The binder covers a patch of β-strands and adjoining loops, where hydrophobic side chains lie among charged and polar ones, on the urease accessory protein UreE from Pseudomonas. It is a 79-residue minibinder that meets this surface with two helices.

Target sequence: MLVIHRKVDTHPVWSAELHLNFEARSKSRLRCFSREGEDVGLFLERGQPPLRDGEFLQAQDGRIVRVCASPEK

Starting binder: MSEAELLRLRAARRARELRRLIEIVEAWPDDDEFGLSPEDRRFIGEVLRLLRREYAEVARALRRLERRRARRRRRRRAQ

The predicted pose of the binder on its target:
């Protein structure tokens, strides 16, 4: 289980990915599943801009998570 | 700044971060416009259990560092 509330600067290594469309990336509170199938709770500060493709987050256990924008049509 | 002081400041920041996160997660069920499913409620409970465990560990470490600092300050004043 990944509990995320912090963005981090660039990282060369990550252990999980979140594949999110624009609506999901715009939320400050979100329950979803990682690409690897793990439960994810996202609890970011309100009023932040949407998460962008390639941003990195840190979970409470220290794992680094990369945000991947879902393909657009 | 000393290594011990850096460790104390880091632990204090971590404790504050964890407490804020616990408060945020505890407040999520109150956004019940549509109601949370039993599965969502169980997930929130698991999240809180993990965060509270980590908070307790950090809080214990911080209190030890604060007690050591207070002892050193008392010794310096007595000199």
């Amino acid at each position: 289980m990944l509990v995320i509330h912090r963005k981090v600067d660039t990282h060369p290594v990550w252990s999980a990915e979140l594949h999110l469309n624009f609506e999901a990336r715009s939320k400050s509170r979100l329950r979803c599943f990682s690409r690897e199938g793990e439960d994810v709770g996202l609890f970011l500060e309100r009023g932040q801009p949407p998460l962008r493709d390639g941003e990195f987050l840190q979970a409470q256990d220290g794992r680094i998570v990369r945000v991947c924008a879902s393909p657009e049509k | 700044m000393s290594e011990a002081e850096l460790l104390r400041l880091r632990a204090a920041r971590r404790a504050r971060e964890l407490r804020r996160l616990i408060e945020i997660v505890e407040a999520w069920p109150d956004d019940d416009e549509f109601g949370l499913s039993p599965e969502d409620r169980r997930f929130i409970g698991e999240v809180l259990r993990l965060l509270r465990r980590e908070y307790a560990e950090v809080a214990r470490a911080l209190r030890r560092l604060e007690r050591r600092r207070a002892r050193r300050r008392r010794r310096r004043r007595a000199q």

All structures here are computed models of the two proteins together, and all binding outcomes are predictions drawn from them, with nothing measured. Each trial makes one mutation in the incumbent, the best design so far.

Trial 1. Binder Phe43, in helix 2, rests against target Met1, Arg31, Asp39, Val40 and Gly41. Is the Phe43→Asp variant worse at binding than the incumbent?

Prediction: Yes, far worse, and the starting design stays. The variant has no reliable modelled position on the target. A short carboxylate probably cannot fill the ring's space, and it may be repelled by target Asp39.

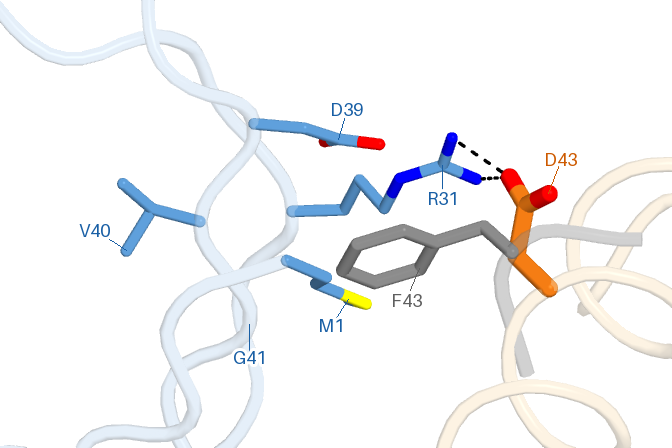
Binder Phe43→Asp, with the old side chain in gray, the new one in orange, and target Met1, Arg31, Asp39, Val40 and Gly41 in blue. In every panel, a dashed line is a polar contact in that particular model; the description keeps to bonds found in a majority of the models.

Trial 2. Binder Glu17, in helix 1, forms a salt bridge with target Arg6. Were the binder to carry Glu17→Asn, how would it fare?

Prediction: Likely on par with the incumbent, which stays. Asn17 only grazes Arg6. Elsewhere, some packing shifts and binder Asp31 gains a salt bridge with target Arg29. Either the original bridge contributes little or these changes offset its loss.

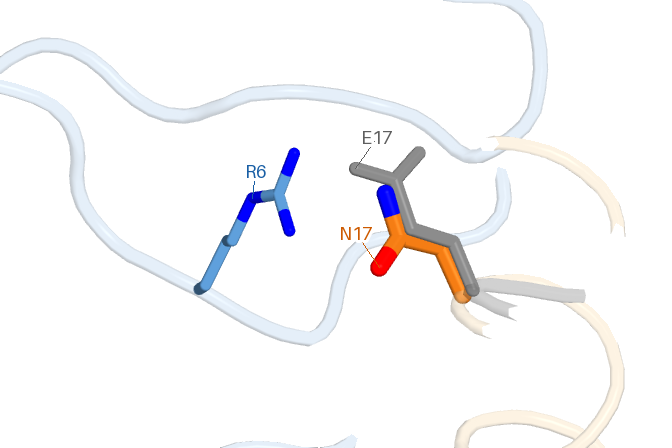
Binder Glu17→Asn beside target Arg6, with the old binder laid onto the new pose.

Trial 3. Binder Leu21, in helix 1, lies against target His5 and the target's own Phe43. How does Leu21→Ser alter the interaction?

Prediction: The interaction is diminished, and the mutation is dropped. The modelled complex is too uncertain to show new contacts. Serine is small and polar, so it probably fails to cover the two rings as leucine does.

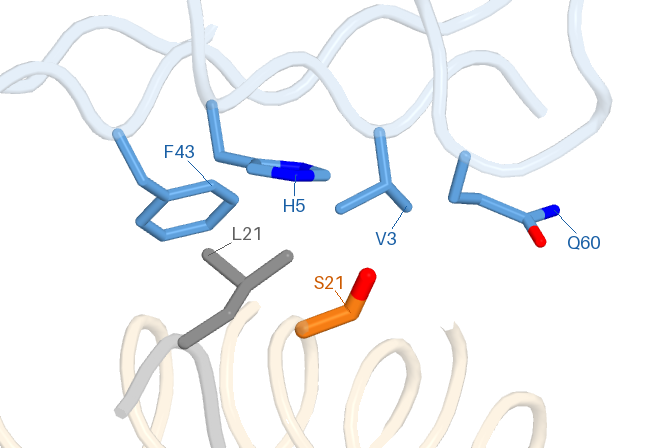
Binder Leu21→Ser with target Val3, His5, Phe43 and Gln60.

Trial 4. Phe43→Glu replaces the binder ring that contacts target Met1, Arg31 and Asp39 through Gly41. Does this variant bind less well than the incumbent?

Prediction: Yes, far less well, so phenylalanine stays. No dependable binding arrangement emerges. Glutamate reaches farther than aspartate, but any attraction to target Arg31 seems unable to repay the loss of a broad nonpolar surface.

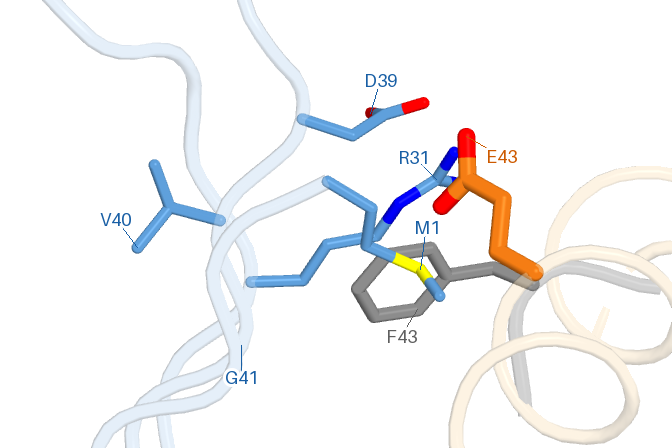
Binder Phe43→Glu laid onto the earlier design's pose, with target Met1, Arg31 and Asp39 through Gly41.

Trial 5. With Phe43→Gln, a neutral amide replaces the same binder ring beside target Met1, Arg31 and Asp39 through Gly41. How would this binder fare?

Prediction: Likely far worse than the incumbent, which is retained. Its placement on the target is uncertain. Since glutamine is uncharged, negative charge alone is unlikely to explain the earlier losses here, and the missing ring is the common factor.

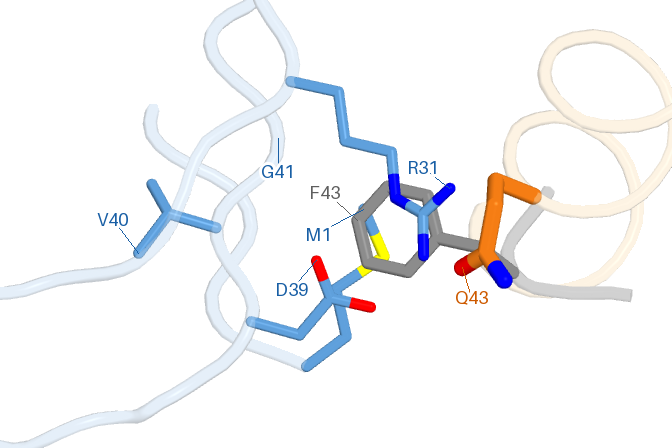
Binder Phe43→Gln with target Met1, Arg31 and Asp39 through Gly41.

Trial 6. Binder Glu46, in helix 2, leans on target Met1. What does Glu46→Trp do to the interaction?

Prediction: It leaves the interaction essentially unaltered, and glutamate stays. Trp46 also lies against Met1, while helix 1 loses some packing and gains some. The large ring finds no additional partner, which may be why its hydrophobic bulk brings no benefit.

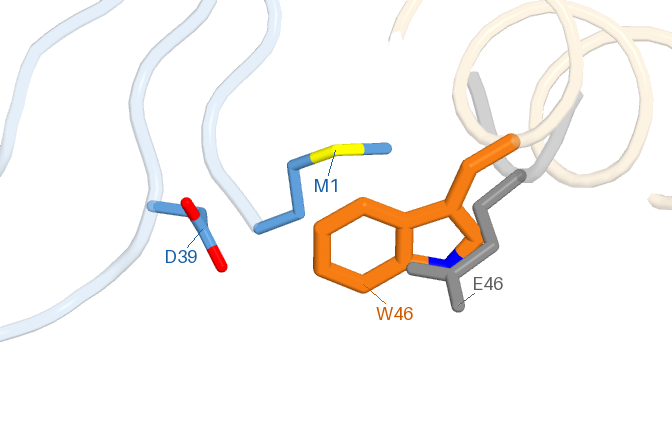
Binder Glu46→Trp with target Met1 and Asp39.

Trial 7. Binder Val47, in helix 2, nestles against target Met1 and Val3. Is the Val47→Gly variant a poorer binder than the incumbent?

Prediction: Yes, poorer, and it is set aside. The model cannot place it with confidence. Glycine removes the side chain that meets this hydrophobic patch and also tends to destabilize helices, so either effect could be responsible.

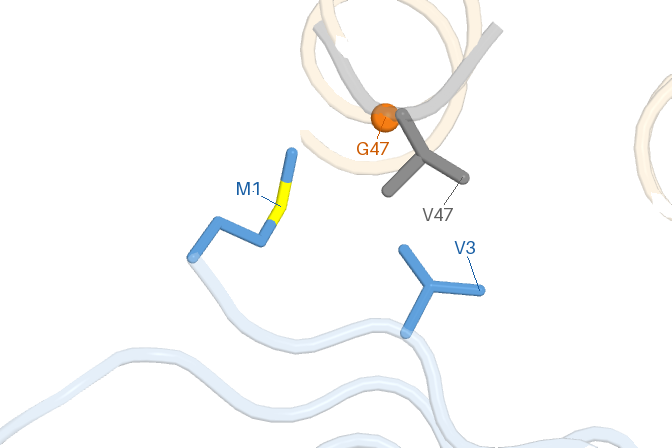
Binder Val47→Gly with target Met1 and Val3.

Trial 8. Binder Leu50, in helix 2, also contacts target Met1. If the binder carried Leu50→Val, how would it compare with the incumbent?

Prediction: Likely about the same, so leucine stays. Val50 only brushes target Met1 and Gln60. Binder Ile24 also loses its packing against target Arg29, as does binder Trp28 against target Arg31. Close contact from position 50 appears dispensable.

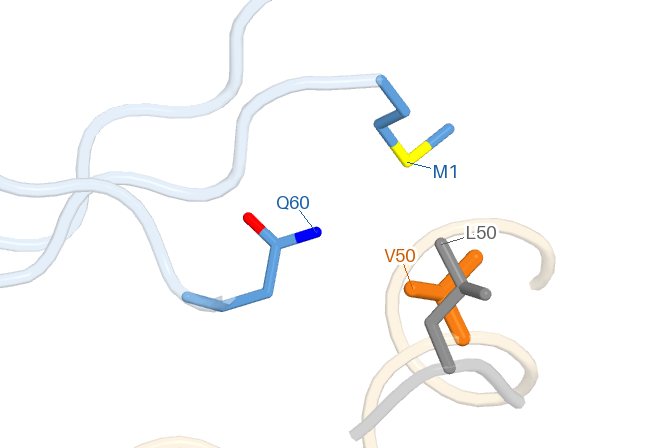
Binder Leu50→Val with target Met1 and Gln60.

Trial 9. Phe43→Val puts a branched hydrocarbon where the binder's ring meets target Met1, Arg31 and Asp39 through Gly41. How does the interaction change?

Prediction: It is greatly diminished, and the incumbent stands. There is no trustworthy pose to inspect. Hydrophobic character alone seems insufficient, probably because valine lacks the reach and flat face needed to span these target residues.

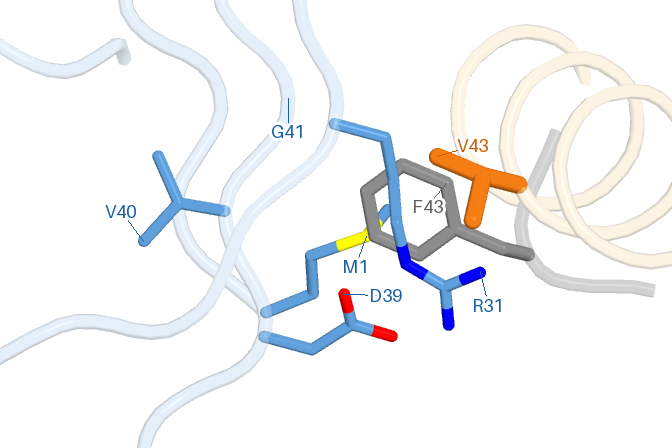
Binder Phe43→Val with target Met1, Arg31 and Asp39 through Gly41.

Trial 10. Binder Ile24, in helix 1, sits against target Arg29 and target Phe43. Is the Ile24→Glu variant worse at binding than the incumbent?

Prediction: No, they are comparable, and isoleucine stays. Glu24 gives up the packing but forms a salt bridge with Arg29, while binder Trp28 loses its contact with target Arg31. The new charge pair may roughly compensate for the lost nonpolar contact.

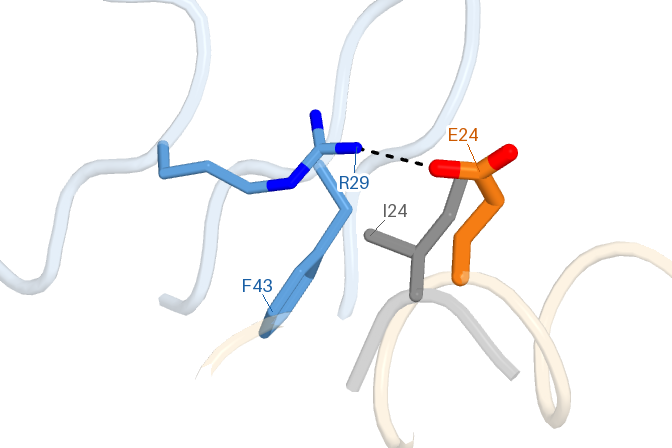
Binder Ile24→Glu with target Arg29 and Phe43.

Trial 11. Binder Phe34 lies in a loop and makes no consistent contact with the target. How would a binder with Phe34→Asp fare?

Prediction: Likely better, and it becomes the incumbent. Asp34 has no steady partner on the target either, but binder Trp28 now touches target Leu30. The contacts do not clearly explain the gain. Aspartate may suit the loop better and so help position the helices.

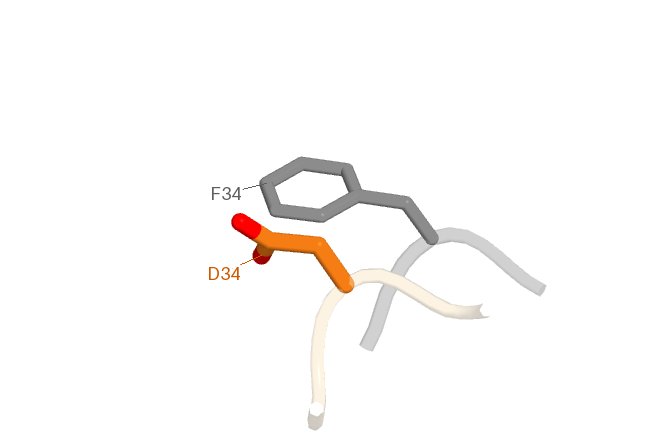
Binder Phe34→Asp, with no target residue near enough to be drawn.

Trial 12. Phe43→Tyr adds a hydroxyl to the binder ring that covers target Met1, Arg31 and Asp39 through Gly41. How does this affect the interaction?

Prediction: It is weakened relative to the new incumbent, so phenylalanine stays. Tyr43 still lies against Met1, Arg31 and Asp39, and it hydrogen-bonds to Asp39 and the backbone of Gly41. However, packing against Val40 and Gly41 is lost, along with the contact between binder Trp28 and target Leu30. The hydrogen bonds probably do not repay the cost of stripping water from the hydroxyl and disturbing the ring's fit.

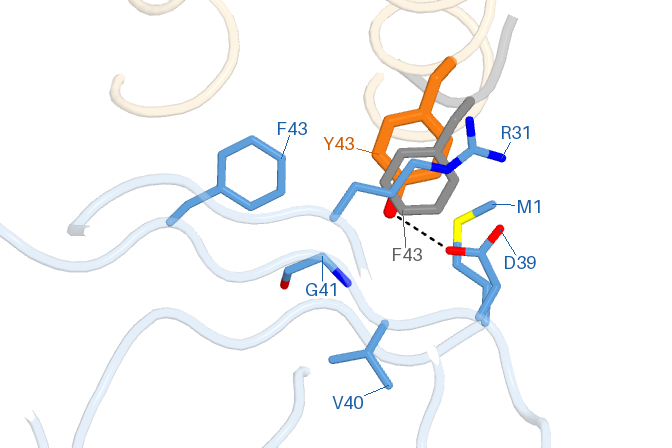
Binder Phe43→Tyr with target Met1, Arg31, Asp39, Val40, Gly41 and Phe43.

Trial 13. Ile24→Glu is now made in the binder carrying Asp34, where Ile24 still contacts target Arg29 and Phe43. Does the variant bind worse than the incumbent?

Prediction: No, about equally well, and it is not carried forward. Glu24 again pairs with Arg29. Binder Leu50 gains contact with target Gln60, while binder Arg13 comes close to the similarly charged target Arg6. Trading packing for a salt bridge again looks like an even exchange.

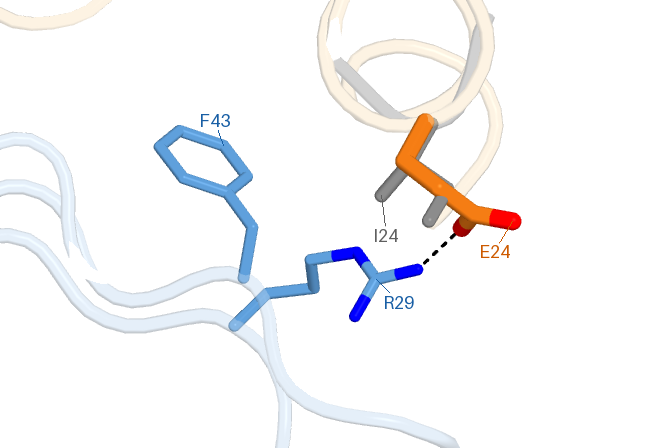
Binder Ile24→Glu beside target Arg29 and Phe43.

Trial 14. Binder Arg14, in helix 1, hydrogen-bonds to the backbone of target Gln60. Were the binder to carry Arg14→Met, how would it fare?

Prediction: Likely better than the incumbent, so Met14 is carried forward with Asp34. Methionine makes no lasting contact with the target, so the contacts leave the gain unexplained. Perhaps the hydrogen bond is worth little, and removing a positive charge eases repulsion within this arginine-rich binder.

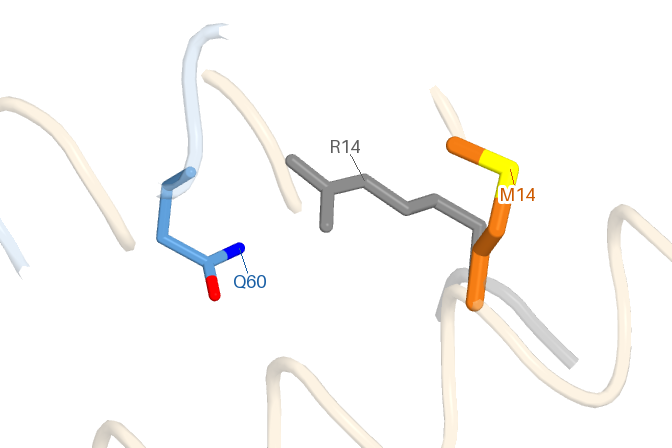
Binder Arg14→Met with target Gln60.

Trial 15. Ile24→Trp enlarges the binder side chain that rests on target Arg29 and Phe43. How does it alter the interaction?

Prediction: The interaction is greatly enhanced, and this variant becomes the incumbent. Trp24 keeps both contacts, reaches target Arg46 and hydrogen-bonds to the backbone of target Leu44. Its own backbone hydrogen-bonds to Arg29, which also gains packing and a salt bridge from binder Asp31. The indole probably suits this site because its broad face can lie against aromatic and arginine side chains while its NH donates a hydrogen bond. Unlike glutamate, it adds polar contact without sacrificing packing.

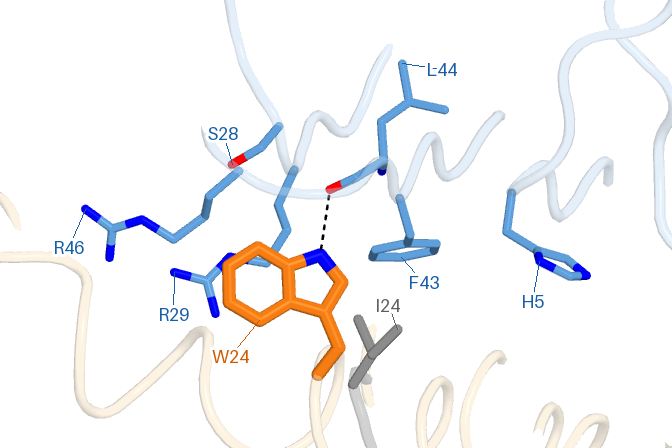
Binder Ile24→Trp with target His5, Ser28, Arg29, Phe43, Leu44 and Arg46.

Trial 16. In the incumbent, binder Leu50 rests on target Met1. Is the Leu50→Trp variant worse at binding?

Prediction: Yes, far worse, and leucine stays. Trp50 contacts target Met1 and Gln60, but binder Glu46 loses Met1 and binder Leu51 loses Gln60. Binder Trp24 gains packing against target Leu44 but loses its backbone hydrogen bond to target Arg29. Since the smaller valine is tolerated in the starting design, the likely problem is excess bulk that displaces neighbours and shifts the binder.

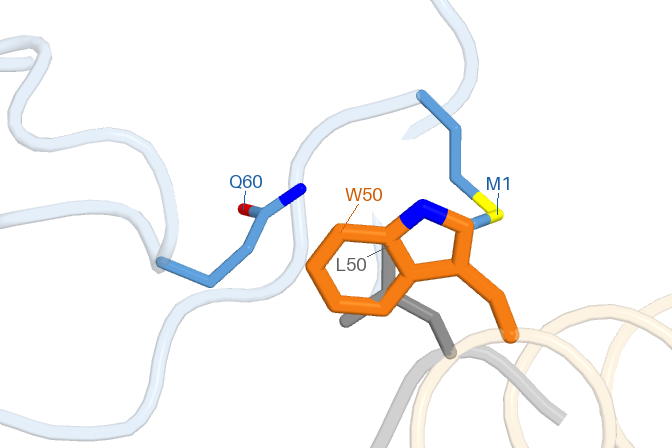
Binder Leu50→Trp with target Met1 and Gln60.

Trial 17. Binder Leu18, in helix 1, makes only glancing contact with target Gln60. How would the binder fare with Leu18→Ile?

Prediction: Likely far worse than the incumbent, which is kept. The variant cannot be placed reliably, and so light a contact does not explain so large a loss. Isoleucine branches next to the backbone, which might disturb the helix or its packing within the binder.

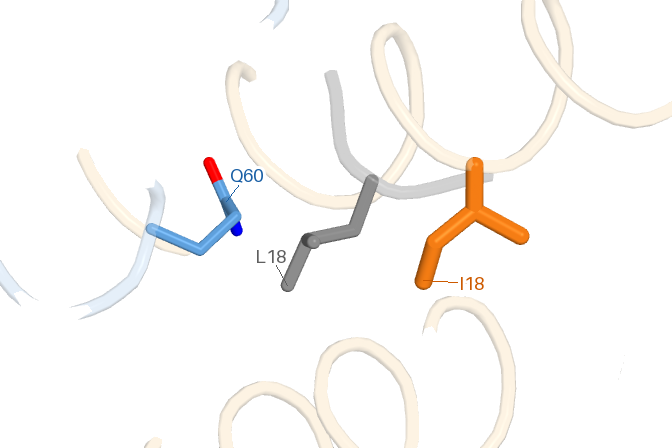
Binder Leu18→Ile laid onto the earlier design's pose, with target Gln60.

The best design overall carries Phe34→Asp, Arg14→Met and Ile24→Trp. It is predicted to bind far better than the starting design, and its interface is modelled with confidence.

Final binder: MSEAELLRLRAARMARELRRLIEWVEAWPDDDEDGLSPEDRRFIGEVLRLLRREYAEVARALRRLERRRARRRRRRRAQ

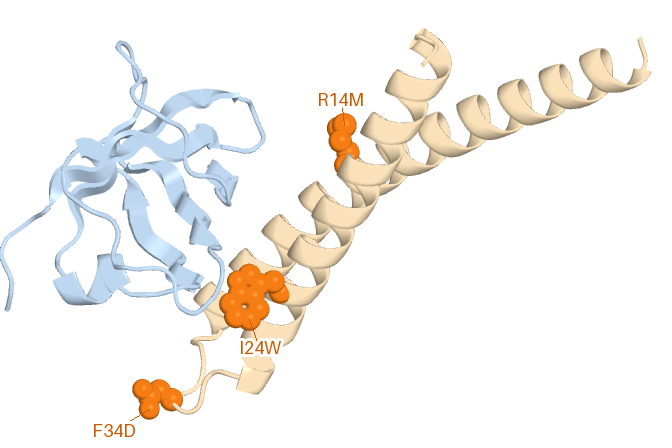
The whole final complex, with the target in pale blue, the binder in pale orange and the side chains that differ from the start as orange spheres.

Against this target, the predictions favor an aromatic anchor on each helix. At binder position 43, they favor phenylalanine spanning target Met1, Arg31 and Asp39 through Gly41, ahead of even tyrosine. At binder position 24, they favor tryptophan, which combines packing against target Arg29, Phe43 and Arg46 with a hydrogen bond to the target's backbone.

Hydrophobic side chains are also favored at binder Leu21, over target His5 and Phe43, and at binder Val47, over target Met1, Val3 and Phe43. In the final model, binder Val25 and Trp28 help cover target Phe43, and binder Asp31 and Asp40 pair with target Arg29 and Arg31 respectively, although no trial mutates these positions. Away from steady target contact, binder Asp34 and Met14 are preferred for uncertain reasons. Binder positions 17 and 46 tolerate the replacements tried, and position 50 accepts leucine or valine.

The predictions argue against replacing binder Phe43, cutting Leu21 or Val47 down to serine or glycine respectively, putting tryptophan's bulk at position 50, or treating isoleucine as interchangeable with Leu18.